# Shaping a minibinder against threonylcarbamoyl-AMP synthase

The starting design is a helical minibinder of 70 residues that finds no well-defined position on its target, threonylcarbamoyl-AMP synthase from Gammaproteobacteria. All structures and changes in binding described here are computed, not measured.

Target sequence: MGWISGFRLRLAANALRNGRIVAYPTEAVYGLGCDPFNEDAVRKLLALKRRSQIKGLILIAADVEAVESLVDLARVPLGAEVRAGWPGPTTWLIPPRPGIPDWLRGAHDSLAVRVTAHPVAAALCRVFGGAIVSTSANLSGHRPARTPVRLWRQFPRRAIHFLPGRLGGAVRPTAIFDAMSGRRIR

Starting binder: MSEEEKKEQAKEEFSKLALENEELIEKVLEAHKGTDDFEENPIYKEVHAKFPEELKGLFVNFMRDGSLRQ

The predicted pose of the binder on its target:
Amino acid sequence: MGWISGFRLRLAANALRNGRIVAYPTEAVYGLGCDPFNEDAVRKLLALKRRSQIKGLILIAADVEAVESLVDLARVPLGAEVRAGWPGPTTWLIPPRPGIPDWLRGAHDSLAVRVTAHPVAAALCRVFGGAIVSTSANLSGHRPARTPVRLWRQFPRRAIHFLPGRLGGAVRPTAIFDAMSGRRIR
Amino acid sequence: MSEEEKKEQAKEEFSKLALENEELIEKVLEAHKGTDDFEENPIYKEVHAKFPEELKGLFVNFMRDGSLRQ
Repeated sequence: MGWISGFRLRLAANALRNGRIVAYPTEAVYGLGCDPFNEDAVRKLLALKRRSQIKGLILIAADVEAVESLVDLARVPLGAEVRAGWPGPTTWLIPPRPGIPDWLRGAHDSLAVRVTAHPVAAALCRVFGGAIVSTSANLSGHRPARTPVRLWRQFPRRAIHFLPGRLGGAVRPTAIFDAMSGRRIR
Repeated sequence: MSEEEKKEQAKEEFSKLALENEELIEKVLEAHKGTDDFEENPIYKEVHAKFPEELKGLFVNFMRDGSLRQ
């Protein structure tokens, strides 16, 4: 775990509040994120990635309390198992609370959420004050960026606020499970 | 230019100037970790003085709670 700049975190969090897209380190690759409740920011992110709105998005948070604002873990059959694995690498598909925007889940009935164990990603969520959108930093059909050089090969610098930091060393994408059935999705 | 556009431009100007003073700002944030008792810190005063009057409110809020509200 490397040093984490409070200054850089505050700038990135304000970029999120301002509807901008932020690139930040995650467990395996750089992620792109935005304010999940800012529809224009989400639309810009999808357009930047050339990603279909139908696919839905993963949200990451710094703690279970932030996830509880999005989903009700007490009403989920595997809620205890979900809590036990967080913070951690596992993403769970969980039915959202009423009022959660449709653009976050695409054509699906569930919201994909994770409490990240990555220290920079978690710190960004804490300073921002909530969950953020998390998707791999790549154009559709391209490999995810593991370095700033690869990030800038795919995306214009003006489109993204960059938060530097070390990747978490994971080799594979995080697992995704359905919290209602326990079925592995990815 | 609309009021929203002026606010966005001010936030961009703030961020540029803040990045030019990143090392000094970081020293203040590290020295005071999660408190807002930094206003008498000589480094804080030095950086505050570098901001134009119209951006000082953004700087104060940024240092106090990380926000860019005016």

Each variant is made from, and compared with, the parent sequence, meaning the best design up to that point.

## E22M, L29Q and E30D

With E22M, L29Q and E30D together in binder helix 1, predicted binding is reduced. The replacements remove a charge, make a hydrophobic position polar and shorten an acidic side chain. Neither design is placed reliably on the target, so contacts cannot explain the decline.

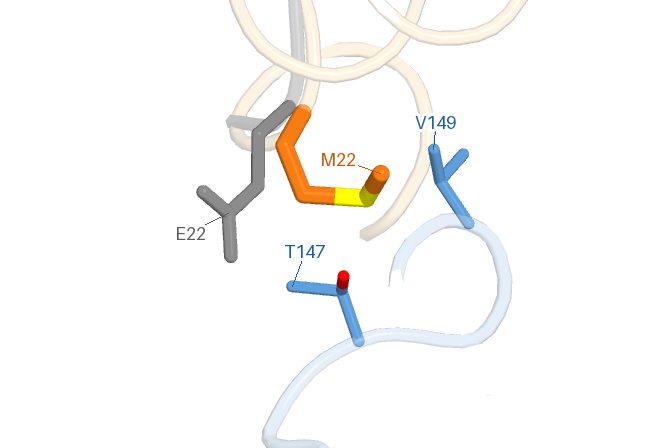
E22M near target T147 and V149, with the old binder overlaid on the new pose, the old side chain gray, the new one orange and target residues blue. Here and below, any dashes link polar atoms that lie close in one sampled model; the text goes by what most predictions agree on, which may be fewer bonds.

## A18Y, R64D and G66Q

Combining A18Y in helix 1 with R64D and G66Q in helix 3 has a negative predicted effect. The binder gains an aromatic ring, a reversed charge and an amide side chain. Its placement remains uncertain, and the replacements cannot be judged separately.

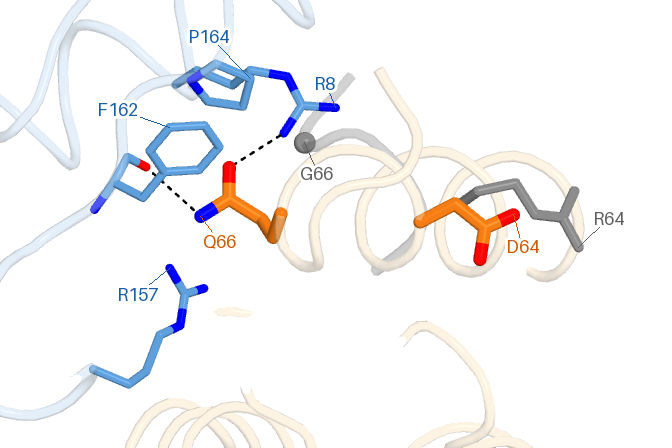
G66Q and R64D with target R8, R157, F162 and P164, the old binder overlaid on the new pose.

## L29W

L29W, in helix 1, is predicted to diminish binding. Tryptophan offers more nonpolar surface than leucine but needs a matching space to occupy. With no dependable pose before or after, the cause is unresolved, and the starting design remains the parent sequence.

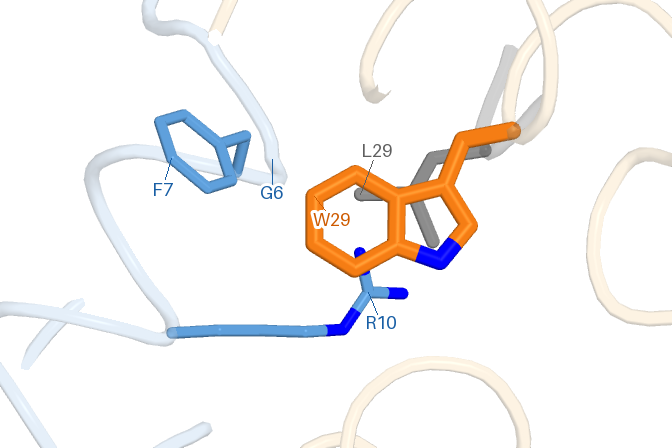
L29W with target G6, F7 and R10.

## L68Q

With L68Q, near the end of helix 3, the modelled interface improves greatly. The binder now adopts a defined position, although Q68 itself makes no persistent contact with the target. The benefit is probably indirect: a polar side chain here may discourage competing arrangements that leucine permits. L68Q is carried forward.

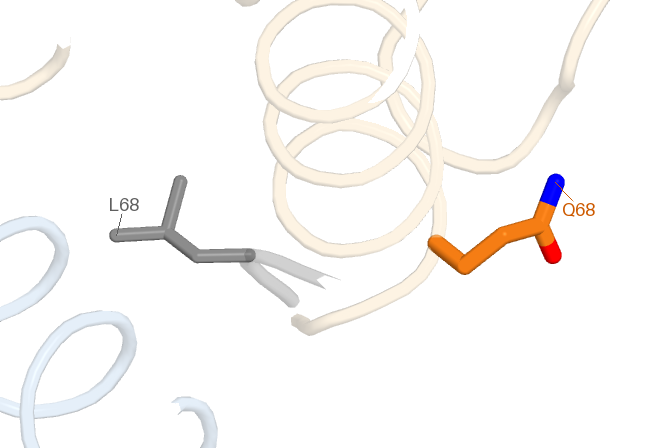
L68Q, with the old binder overlaid on the new pose and no target residue near enough to draw.

## K11Q

Predicted affinity increases sharply with K11Q in helix 1. The lysine lies against target N18 and R20 and hydrogen-bonds to the N18 backbone; glutamine keeps the packing without that bond. Elsewhere, binder E4 and E5 gain salt bridges to target K44 and R158, respectively, while binder E12 leaves target R158 and binder A18 leaves target L11.

Removing a positive charge beside an arginine plausibly lets the acidic start of the helix settle against this basic surface. K11Q joins the parent sequence.

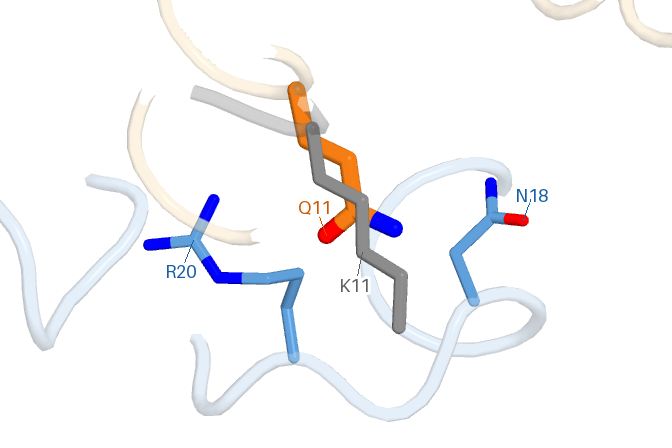
K11Q beside target N18 and R20.

## Q68L

Q68L restores the original leucine in helix 3, and predicted binding is strongly reduced. Unlike glutamine, the leucine rests against target N14 and hydrogen-bonds to it through its backbone. However, binder E8 and Q11 lose their packing on target R20 and N18, and binder E12 loses its hydrogen bond to target H161. A local gain seems to come at the expense of how helix 1 sits. Q68 stays.

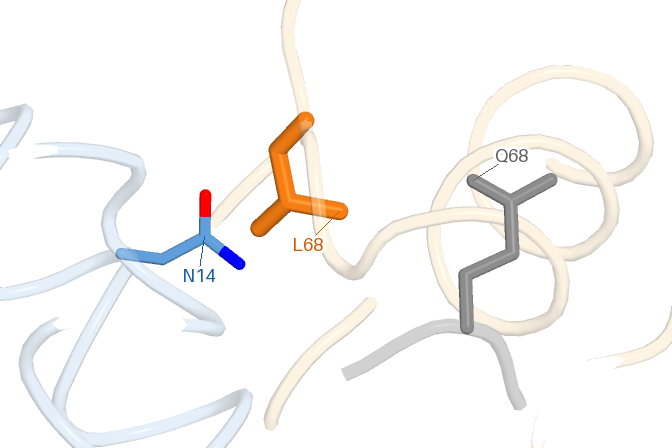
Q68L beside target N14, with the old binder overlaid on the new pose.

## L19D

The modelled interface deteriorates with L19D in helix 1. Leucine lies across target F7, R8 and L11. Aspartate forms a salt bridge with R8 but keeps only the packing on L11, and neighbouring binder A18 also loses touch with target F7. The ion pair apparently cannot repay the loss of nonpolar contact, so leucine is retained.

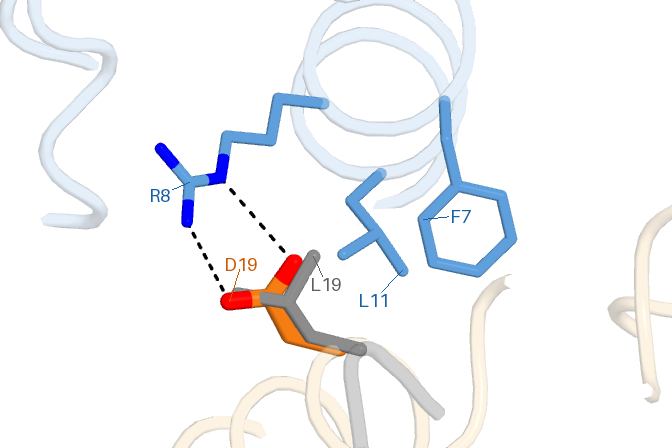
L19D with target F7, R8 and L11.

## L24E

Predicted binding is essentially unchanged by L24E in helix 1. Neither side chain engages the target consistently, which probably explains the tolerance for such different chemistry. Binder Q11 gains a hydrogen bond to the backbone of target N18 as binder E12 loses its bond to target H161. The replacement is not kept.

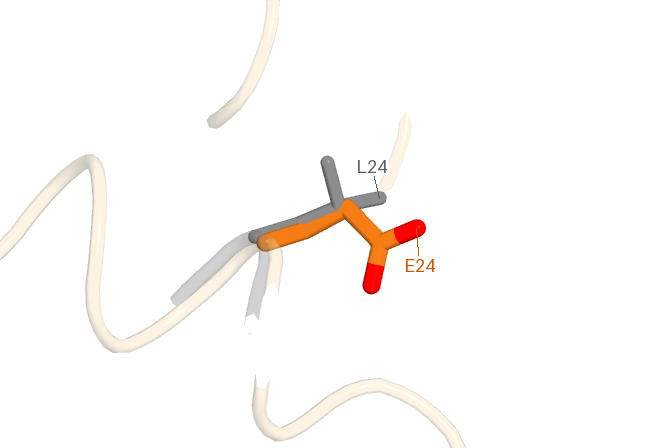
L24E, with no target residue close enough to show.

## E4V

For E4V, at the start of helix 1, the predicted effect is negative. Glutamate forms a salt bridge with target K44, which valine only grazes. New contacts elsewhere, including a hydrogen bond from binder Q11 to target N14, do not make up the difference. This suggests that the charge pair is useful, and E4 remains.

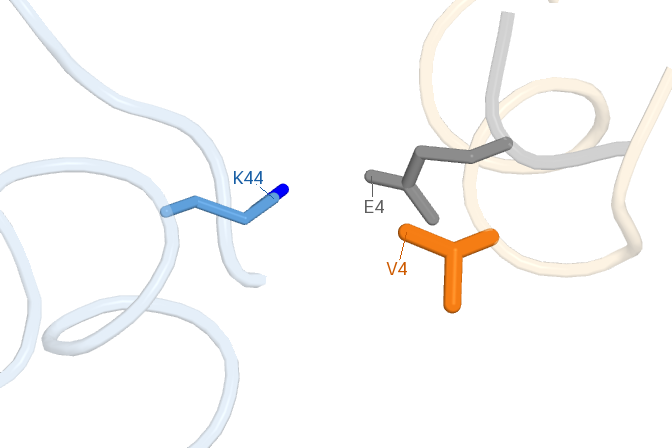
E4V beside target K44.

## E12F

E12F, in helix 1, leaves predicted affinity about the same. Glutamate forms a salt bridge with target R20 and a hydrogen bond with target H161; phenylalanine instead leans on target R158. Binder E4 and E5 lose their salt bridges, while binder F14 and A18 gain contact with target L11. Added packing may offset the polar losses. The parent sequence stands.

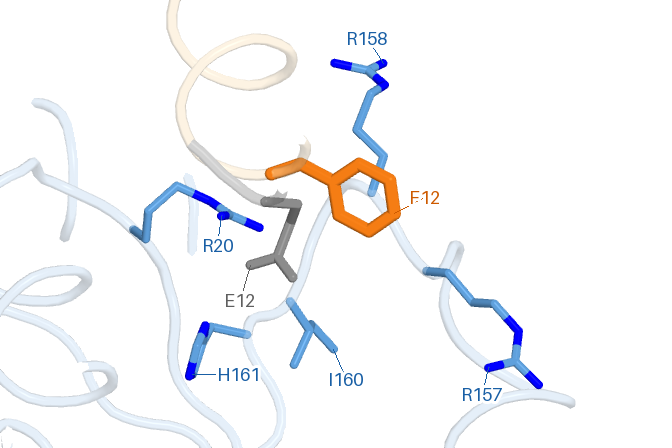
E12F among target R20, R157, R158, I160 and H161.

## E26Q

The predicted effect of E26Q in helix 1 is neutral. Glutamine, similar in shape to glutamate, preserves the contact with target F7 but gives up the salt bridge to target R10. The charge therefore appears dispensable here, though the variant is not adopted.

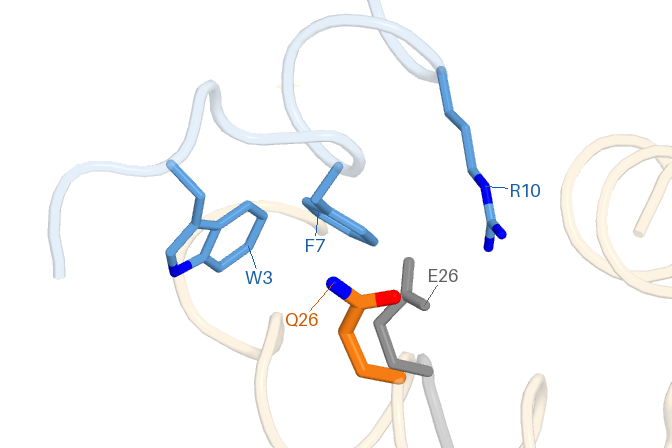
E26Q with target W3, F7 and R10.

## F62L

Predicted affinity decreases with F62L in helix 3. Phenylalanine spans target F7, R10, L11 and N14. Leucine adds a hydrogen bond from its backbone to R10 but no longer reaches F7, and contacts shift along helix 1, where binder E12 loses its salt bridge to target R20. The broader aromatic ring seems to fit this patch better, and F62 is kept.

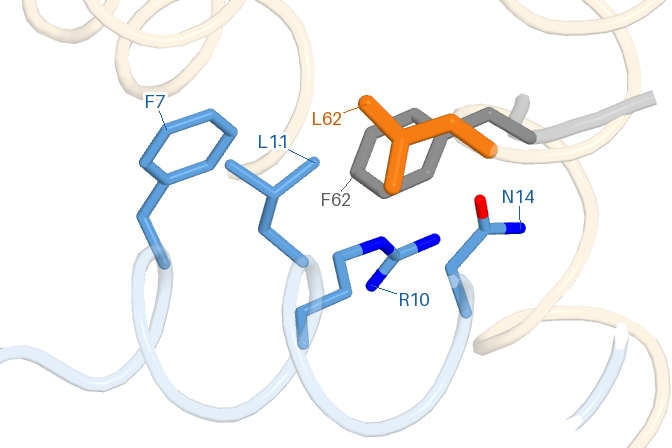
F62L against target F7, R10, L11 and N14.

## E12S, S15A and G66T

Together, E12S and S15A in helix 1 and G66T in helix 3 are predicted to boost binding. S12 gives up glutamate's bonds to target R20 and H161. A15, like the serine before it, only brushes target L11 and H161. T66 packs against target R10, which glycine scarcely reaches. In addition, binder Q11 gains a hydrogen bond to target R20, and binder E8 and F14 settle against target R158 and L11, although some packing is lost elsewhere.

Threonine's added surface, alanine's preference for helices and a smaller residue at position 12 could each help, but their effects are not separated. All three enter the parent sequence.

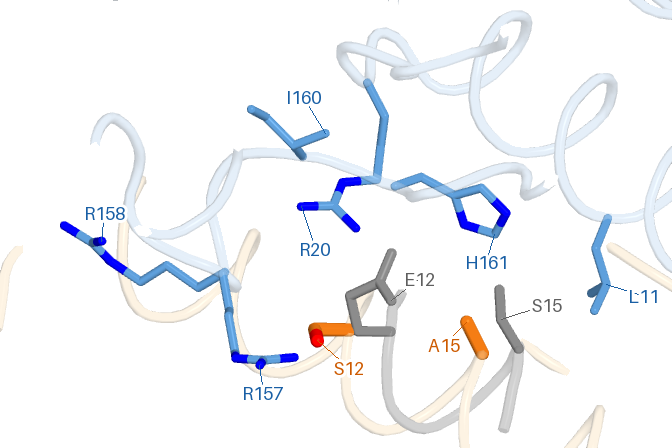
E12S and S15A with target L11, R20, R157, R158, I160 and H161.

## Q70E

With Q70E, in the binder's terminal loop, predicted binding is effectively unchanged. Glutamine hardly meets target R10, whereas glutamate lies against it and forms a salt bridge. An ion pair at a chain end may gain little once the costs of shedding water and restricting motion are paid. Q70 is retained.

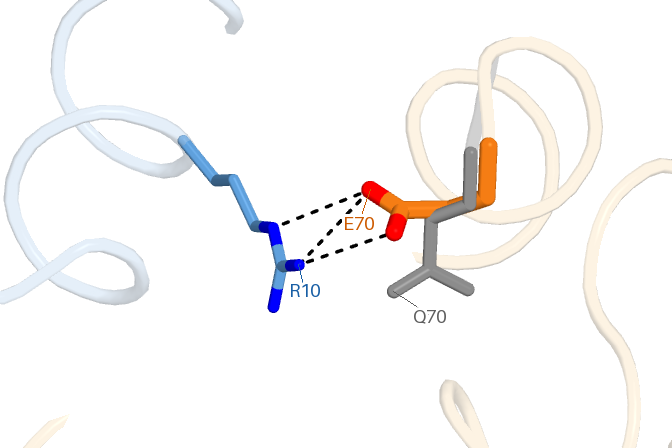
Q70E beside target R10.

## S12Y

S12Y, in helix 1, makes no appreciable difference to predicted affinity. Serine skims target R20, R157 and R158, while tyrosine packs against the latter two. As with phenylalanine at this position, an aromatic ring finds room without bringing a net benefit, so serine stays.

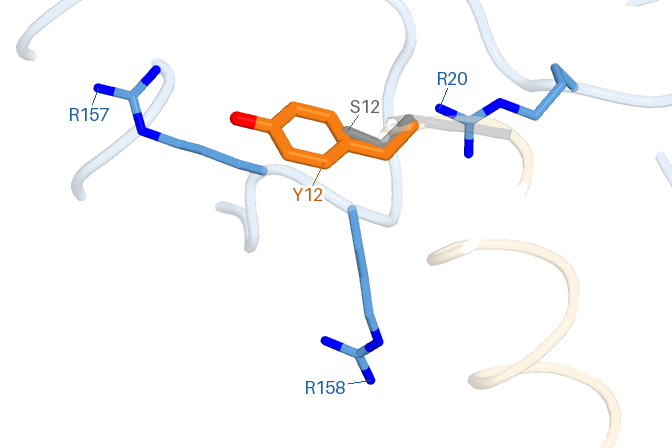
S12Y with target R20, R157 and R158.

## E5V, L19G and R69M

The modelled interface deteriorates markedly when E5V and L19G in helix 1 accompany R69M in helix 3. V5 still touches target R158 but cannot form glutamate's salt bridge. G19 loses nearly all of leucine's contact with target F7, R8 and L11, and binder F14 also parts from target L11. M69 keeps arginine's packing on target R17 while removing a close pairing of like charges.

Given the result of L19D, losing the leucine is a likely contributor, and glycine may also loosen the helix. The combined variant cannot establish this, and none of its replacements is kept.

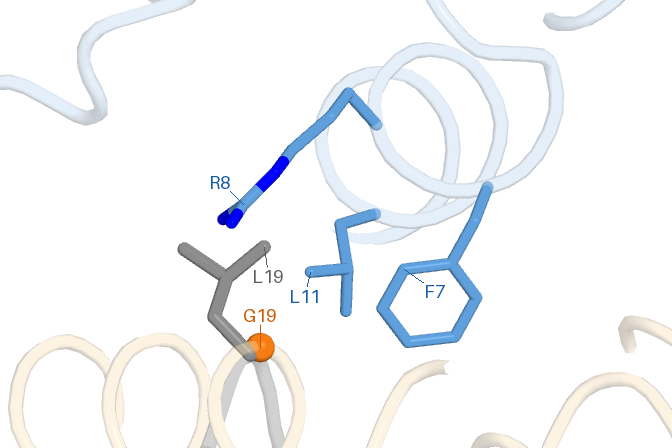
L19G with target F7, R8 and L11.

## The resulting design

The best design carries K11Q, E12S, S15A, G66T and L68Q. Its predicted binding is greatly improved over the start, and helices 1 and 3 form a confidently modelled interface.

Final binder: MSEEEKKEQAQSEFAKLALENEELIEKVLEAHKGTDDFEENPIYKEVHAKFPEELKGLFVNFMRDTSQRQ

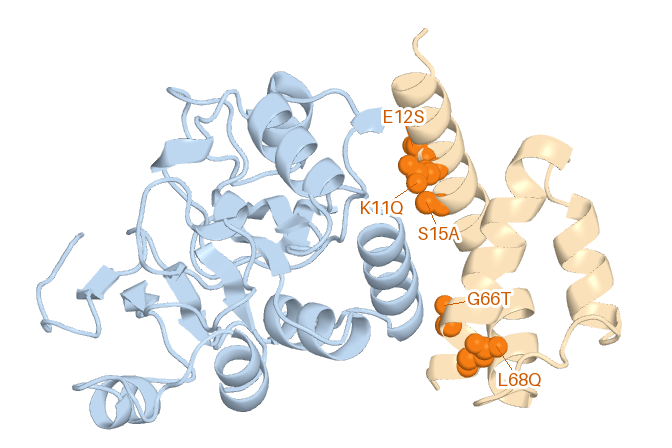
The final complex, with the target pale blue, the binder pale orange and side chains that differ from the start as orange spheres.

## What the target wants from a binder

The predictions favor a nonpolar centre over target F7 and L11. Leucine at binder position 19 and phenylalanine at 62 cover this patch, surrounded by binder F14, A18, E22, I25 and E26. Alongside it, binder T66 rests on target R10, binder N61 hydrogen-bonds to target N14 and N18, and binder D65 pairs with target R17, though none of these binder residues is tested alone.

Toward the target's basic edge, the models favor acidic and neutral polar side chains: binder E4 opposite target K44, binder E5 and E8 opposite target R158, and glutamine at binder position 11 beside target R20. They also strongly prefer glutamine to leucine at binder position 68, despite its lack of a lasting contact.

The choices to avoid in the binder, by these predictions, are lysine at 11, leucine at 68, valine in place of the acid at 4, and side chains at 19 or 62 that give up contact with target F7. An aromatic ring at 12 or a salt bridge from 70 adds local contact without increasing predicted affinity.